# Designing a minibinder for a DUF4384 domain

The target is a DUF4384 domain-containing protein from Pseudomonadota.

Target sequence: MEKDDTRRAMSYNAAVEAGLEPRTYEFKNVPEGVWAARLDFKVWSNKSAAGHLRCYFTSHADNSRYLLSAFRPTQPGSRRYSPKDDGIDFSQPGLNGQSFLLEVGRTAKGIVSWIGAEFDEDA

Starting minibinder: MNLEGLSDDEKIDRIKSFILNEPDKLDAAIDEIMAGNPTRAEILAIFSPFRIALVRVADKLSPEKYAEIRKLFRKKLRYYLKKAAAQ

Co-folded model of the target and the binder:
Amino acid sequence: MEKDDTRRAMSYNAAVEAGLEPRTYEFKNVPEGVWAARLDFKVWSNKSAAGHLRCYFTSHADNSRYLLSAFRPTQPGSRRYSPKDDGIDFSQPGLNGQSFLLEVGRTAKGIVSWIGAEFDEDA
Amino acid sequence: MNLEGLSDDEKIDRIKSFILNEPDKLDAAIDEIMAGNPTRAEILAIFSPFRIALVRVADKLSPEKYAEIRKLFRKKLRYYLKKAAAQ
Repeated sequence: MEKDDTRRAMSYNAAVEAGLEPRTYEFKNVPEGVWAARLDFKVWSNKSAAGHLRCYFTSHADNSRYLLSAFRPTQPGSRRYSPKDDGIDFSQPGLNGQSFLLEVGRTAKGIVSWIGAEFDEDA
Repeated sequence: MNLEGLSDDEKIDRIKSFILNEPDKLDAAIDEIMAGNPTRAEILAIFSPFRIALVRVADKLSPEKYAEIRKLFRKKLRYYLKKAAAQ
């Protein structure tokens, strides 16, 4: 099981079986700005041609649970953010439980936009 | 640019205008705001409206200009957090 135990993300069903409660994470009313959070777990979406990683965070400020999606890097000049643009590959093993500074905004149309991530060394 | 006394929404609007009209002055404006040696918590609070404003005007910027300003904001955030942590 060693290769499966080093997997960077799990399936949705595996997260549910582990008791991680992905359905409790808010994905629309995510706070804007710069805030600190612990990465709880990650789920691959295998249903999208673009592919994306669902990253589940607990905010250090109030323990609220938020979902942010990391998409694969797009073409140069794309405004769609990927954490790999900041040198962070959330699919890597060993990141669960670590703290990050997350940068979140909304587009002019009000759509949640993950716009930055950094390791939070002071958490 | 002076953000003192402004609400969060007013700060965002002021920064949006600054990004669109005076982007070359952003670097110095951030340094001026940070001159008071803010704590980590203050630094995060100061940078939040900058990040929000950038996303709000992203579709009015070329991809290259957006990336340039985003990189500037990230560089400044890292610099001031590191400076505050060195205490």

All structures and effects on binding described here are computational predictions, not measurements.

## Binder helices 3 and 4

Does R56N+R78P compromise binding relative to the starting design?

Result: Yes, predicted binding is weaker. These changes remove arginines from binder helices 3 and 4. Proline can disrupt a helix, but neither design settles into a reliable pose, so contacts cannot explain the loss. The starting design remains the current lead.

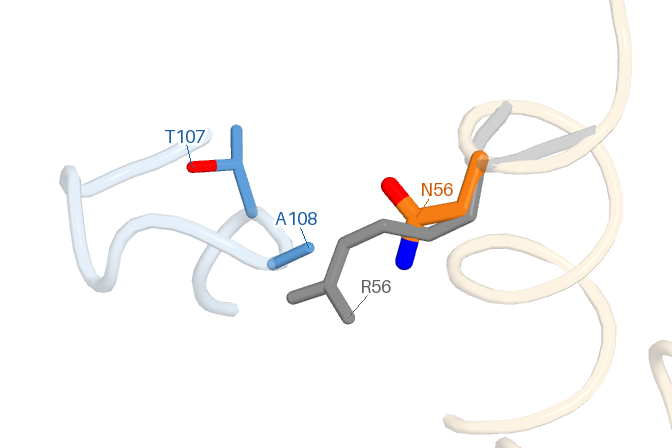
R56N near target T107 and A108, with the old binder laid onto the new pose (old side chain gray, new orange, target residues blue). Each close-up shows one of several predicted models, with close polar atoms joined by dashes; some don't hold up in repeat predictions, and the text doesn't count them.

What is the net effect of A58E+L81R on binding?

Result: A large predicted gain. The binder now takes a defined pose. On helix 3, E58 forms a salt bridge with target K84; on helix 4, R81 lies against target L101 and pairs with D120. Complementary charges may help position the helices, though neither change can be credited alone. Both carry forward.

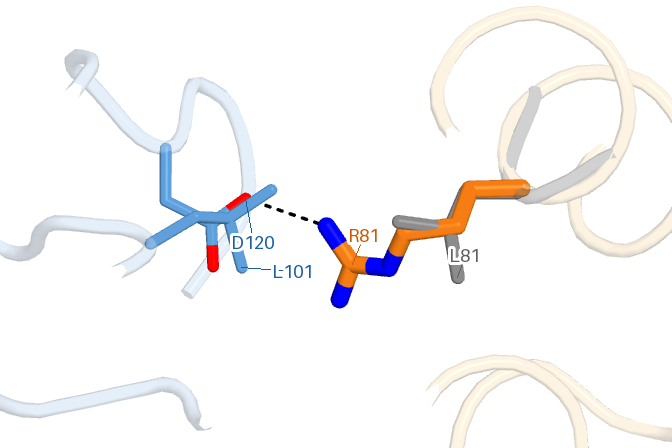
L81R beside target L101 and D120, with the old binder laid onto the new pose.

Would the R74Y+L77Y variant be preferred over the current lead?

Result: No, the current lead is predicted to bind far better. On helix 4, R74 forms salt bridges with target D86, E103 and E118, while L77 grazes V34 and L101. With both replaced by tyrosine, no reliable pose emerges. Lost charge, added bulk or their combination could be responsible.

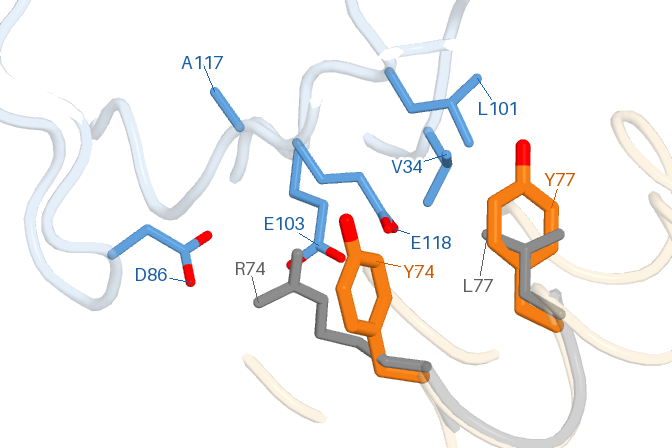
R74Y+L77Y laid onto the earlier pose, near target V34, D86, L101, E103 and E118.

Would you expect L77E to loosen the binder's hold?

Result: No, the modelled hold is much tighter. Yet glutamate only brushes target V34 and L101, as leucine did. Elsewhere, binder L44 meets target L101, binder V55 meets T107, and R81 loses its bridge to D120. The local contacts do not explain the gain. This variant becomes the current lead.

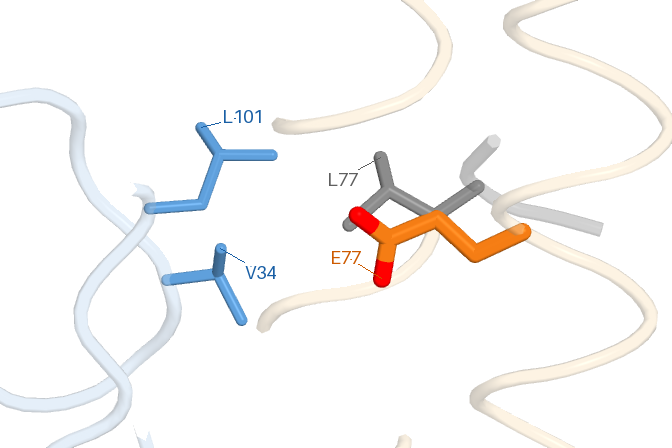
L77E beside target V34 and L101.

## The target's strands and neighboring loops

Does R51F+V55F+E77L+R81L compromise binding?

Result: No, it is a predicted improvement. On helix 3, F51 gives up arginine's salt bridge with target E103 but still packs against V34 and E103. Position 55 moves from target G105, R106, T107 and I115 to E103, V104 and I115. The restored L77 rests on target V34, and L81 keeps the L101 contact while dropping arginine's bridge to E118.

Nonpolar side chains plausibly suit these exposed strands, including the hydrocarbon stem of E103, whose charge now pairs with binder R74. All four changes carry forward, their individual contributions unresolved.

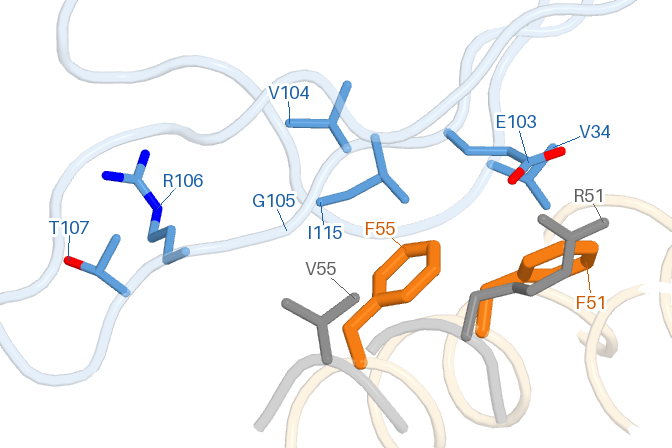
V55F and R51F against target V34, E103, V104 and I115.

What is the net effect of F55I+R74Y?

Result: Essentially none is predicted. I55 keeps target I115 but trades E103 and V104 for G105 and T107. Y74 replaces arginine's salt bridges with a hydrogen bond to target E103 and packing against E103 and E118. The new contacts may offset the old. The current lead stays.

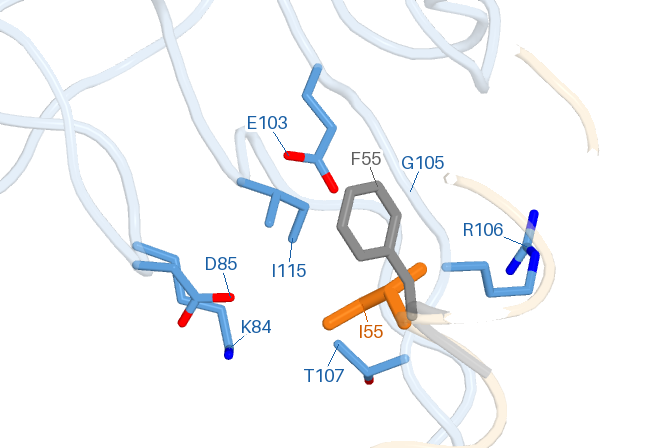
F55I near target E103, G105, T107 and I115.

Would the R40G variant be preferred for engaging the target?

Result: No, neither is predicted to bind better. R40, on helix 3, pairs with target D120, whereas glycine makes no lasting contact. That bridge appears dispensable, perhaps because water competes well for exposed charges. The change is not kept.

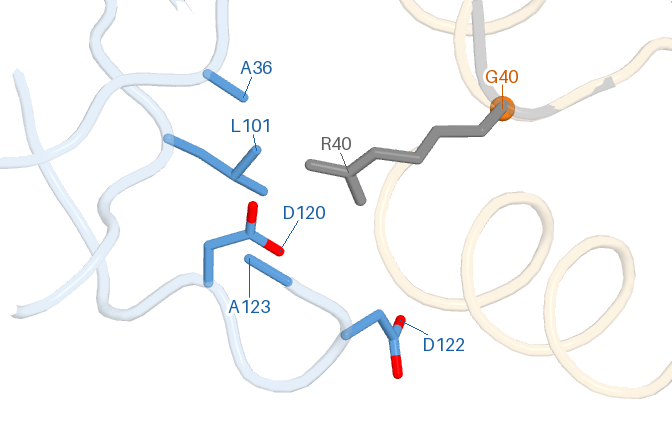
R40G near target L101, D120 and D122.

Would you expect R74Y alone to loosen the hold?

Result: No, the predicted hold is about the same. Binder R74 pairs with target D86, E103 and E118 and hydrogen-bonds to the A117 backbone. Tyrosine instead hydrogen-bonds to E103 and lies against E103 and E118, which seems to compensate. This casts suspicion on L77Y in the earlier double tyrosine variant, although the surrounding sequence differed. The current lead keeps R74.

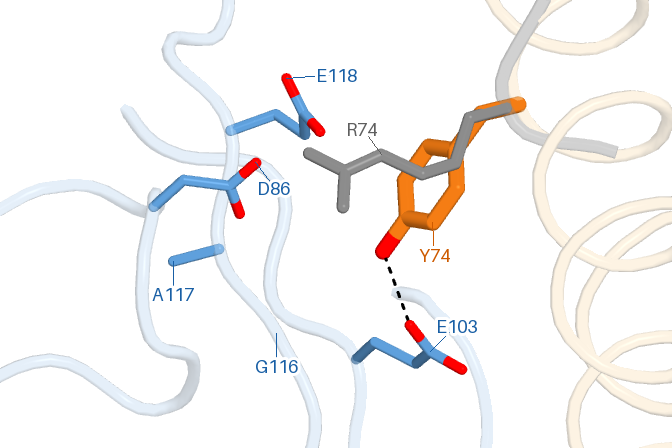
R74Y among target D86, E103, A117 and E118.

## The rim and center of the interface

Does L81I compromise binding?

Result: No, it matches the current lead in the prediction. Isoleucine preserves the packing on target L101 and also reaches D122, while binder R78 loses its contacts with F119 and E121. Either nonpolar shape seems able to cover L101. Leucine stays.

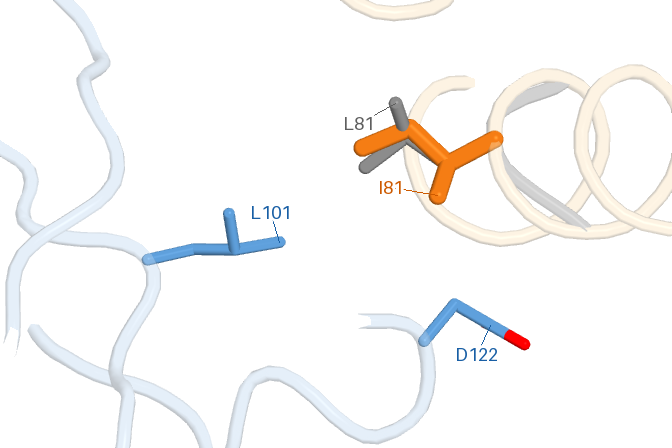
L81I beside target L101 and D122.

What is the net effect of S48H?

Result: A predicted loss. S48, on helix 3, sits against target G33 and hydrogen-bonds to the V34 backbone. Histidine bonds to the E32 backbone instead, and binder L44 loses contact with V34. The ring is probably too bulky for such a close approach to the target's backbone. Serine is retained.

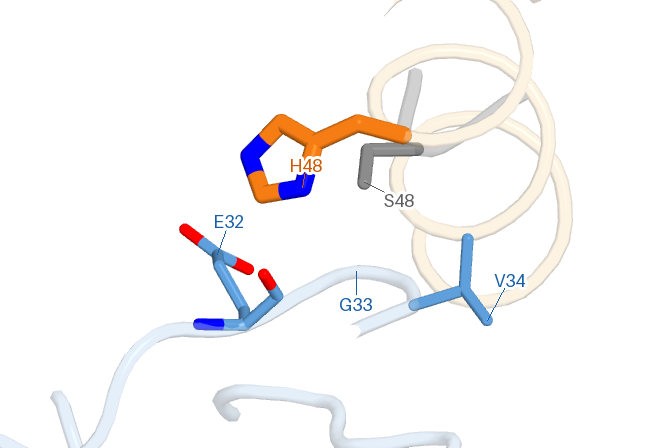
S48H beside target E32, G33 and V34.

Would the A41E+P49L+F55Y+E58A variant be preferred?

Result: No, the two are predicted to bind about equally. Binder positions 41 and 49, on helix 3, make no steady target contact before or after. Y55 keeps ring packing on target V104 and I115 and hydrogen-bonds to E103. A58 loses glutamate's bridge to target K84 but also its unfavorable proximity to D85, so those effects may cancel. None of the changes is kept.

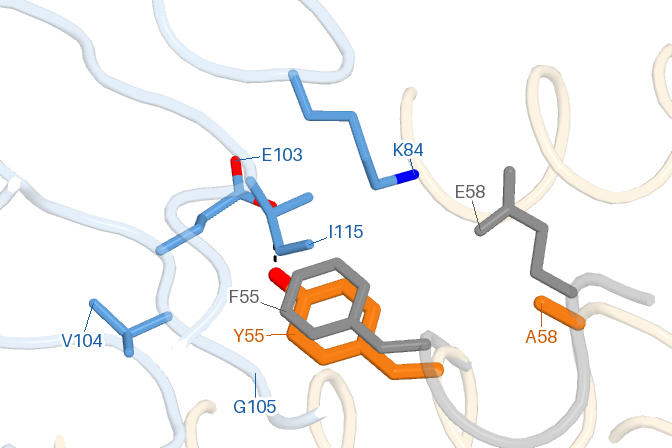
F55Y and E58A near target K84, E103, V104 and I115.

Would you expect F47W+S48N+R70Y+R78H to loosen the hold?

Result: Yes, the modelled hold is far looser. On helix 3, W47 skims target V34 as phenylalanine did, and N48 keeps the V34 backbone bond but loses G33. On helix 4, Y70 gives up arginine's contacts with target D85 and reduces its E103 salt bridge to a hydrogen bond and packing. H78 only grazes target E118 and F119, where arginine paired with E118 and E121 and bonded to the F119 backbone.

Removing positive charge opposite this acidic surface is a likely cause, though no change is isolated. The current lead stands.

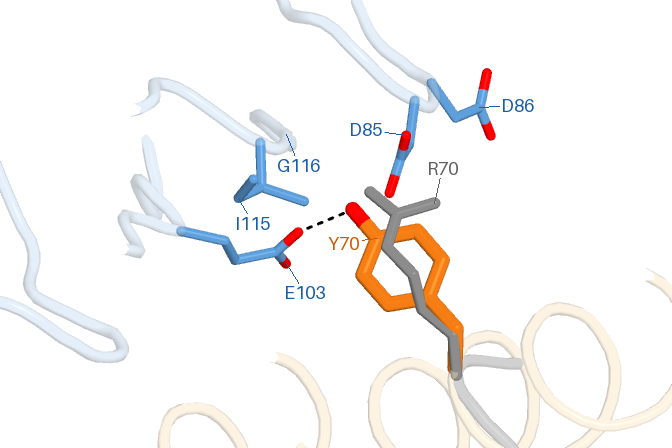
R70Y near target D85, D86, E103 and I115.

Does F51K+F55I+L77I+A85R compromise binding?

Result: Yes, predicted binding falls. K51 forms a salt bridge with target E103 but loses V34, while binder R74 loses its own E103 bridge. I55 shifts toward target G105, R106 and T107, and I77 stays on V34. R85, on helix 4, adds bridges to target E121 and D122 where alanine simply touched D122. The new charge pairs may not repay the lost aromatic packing. The variant is set aside.

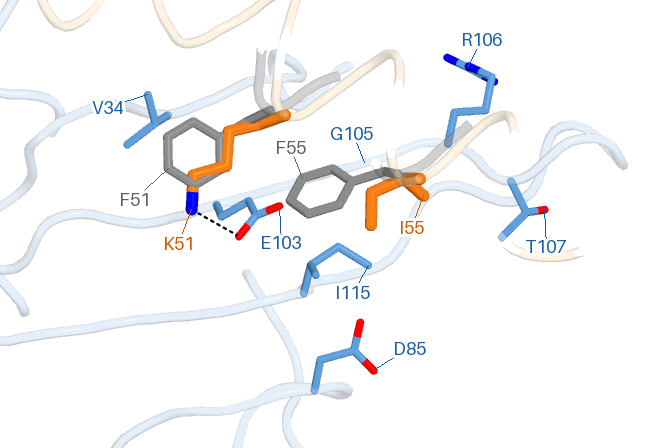
F55I and F51K near target V34, E103, G105, T107 and I115.

What is the net effect of R40L+F55E?

Result: A large predicted loss. L40 gives up the bridge to target D120. E55 still touches target I115 and pairs with K84, but loses V104 and brings negative charge close to E103. Binder Y66 and R70 also lose hydrogen bonds to target D85. Since R40G was tolerated, F55E is the likelier cause, though it is not tested alone. Neither change is kept.

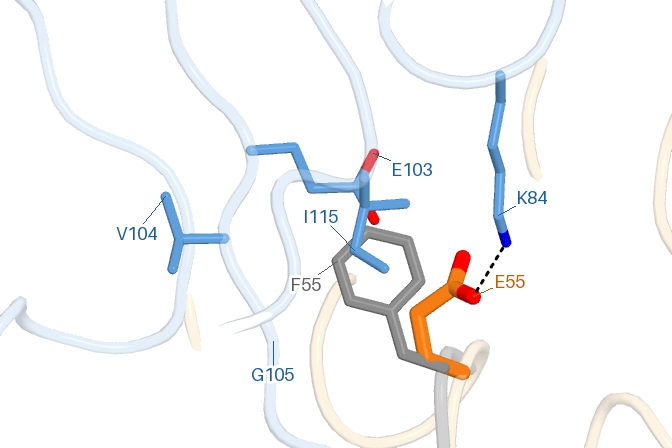
F55E near target K84, E103, V104 and I115.

## Binder helices 1 and 4

Would the R14L variant be preferred?

Result: No, predicted binding is about equal. Position 14 lies on helix 1, where neither side chain steadily touches the target. Binder R78 loses its contact with target E121, with no evident cost. The current lead keeps R14.

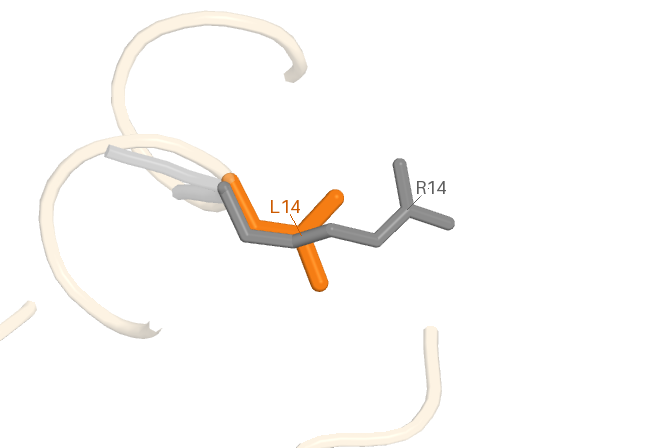
R14L, with no target residue close enough to be drawn.

Would you expect R70F+R74H to loosen the hold?

Result: Yes, the predicted hold is much weaker, and the pose shifts. F70 lies on target I115, abandoning arginine's contacts with D85 and E103. H74 hydrogen-bonds to target E103 and E118, but the salt bridges are gone. Position 74 tolerated tyrosine, so losing R70, or both charges together, may be what hurts. The variant is not carried forward.

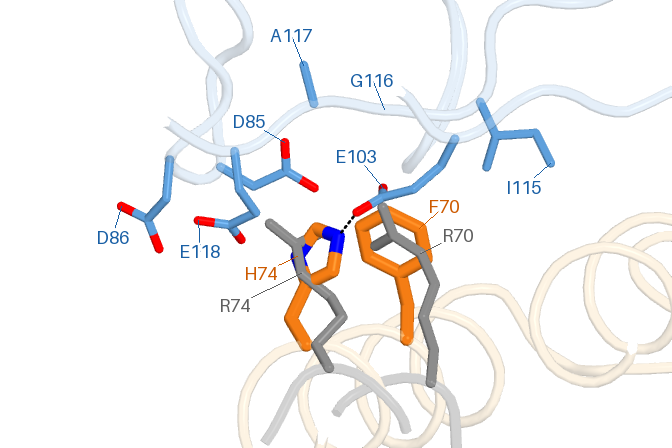
R74H and R70F near target D85, D86, E103, I115 and E118.

## What this target wants from a binder

The best design overall comes from the R51F+V55F+E77L+R81L variant and is predicted to bind far better than the start. With both leucines restored, it differs from the start only by R51F+V55F+A58E.

Final sequence: MNLEGLSDDEKIDRIKSFILNEPDKLDAAIDEIMAGNPTRAEILAIFSPFFIALFRVEDKLSPEKYAEIRKLFRKKLRYYLKKAAAQ

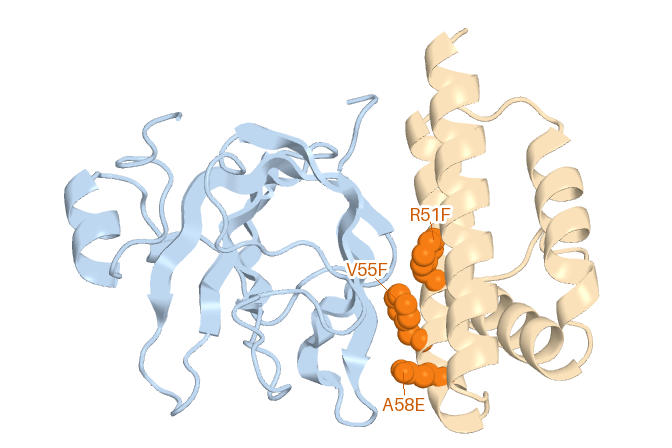
The final complex, with the target pale blue, the binder pale orange and side chains that differ from the start as orange spheres.

The predictions favor nonpolar packing on the target's strands. Binder F51 and F55 cover target V34, E103, V104 and I115, with tyrosine or isoleucine tolerated at 55 in combination with other changes. Binder L44 and L77 meet V34, although glutamate at 77 helped an earlier design. Leucine or isoleucine at 81 covers L101. Position 48 favors a small hydrogen-bonding side chain, serine, against the G33 and V34 backbone.

They also favor arginines at binder positions 70, 74 and 78, facing target D85, D86, E103, E118 and E121, though tyrosine can stand in at 74. The salt bridges from binder R40 and E58 appear less important in the final design.

The predictions argue against histidine at 48 and, less certainly because those changes came in groups, against glutamate at 55, lysine at 51, tyrosine at 77, and replacing R70 together with another of helix 4's interface arginines.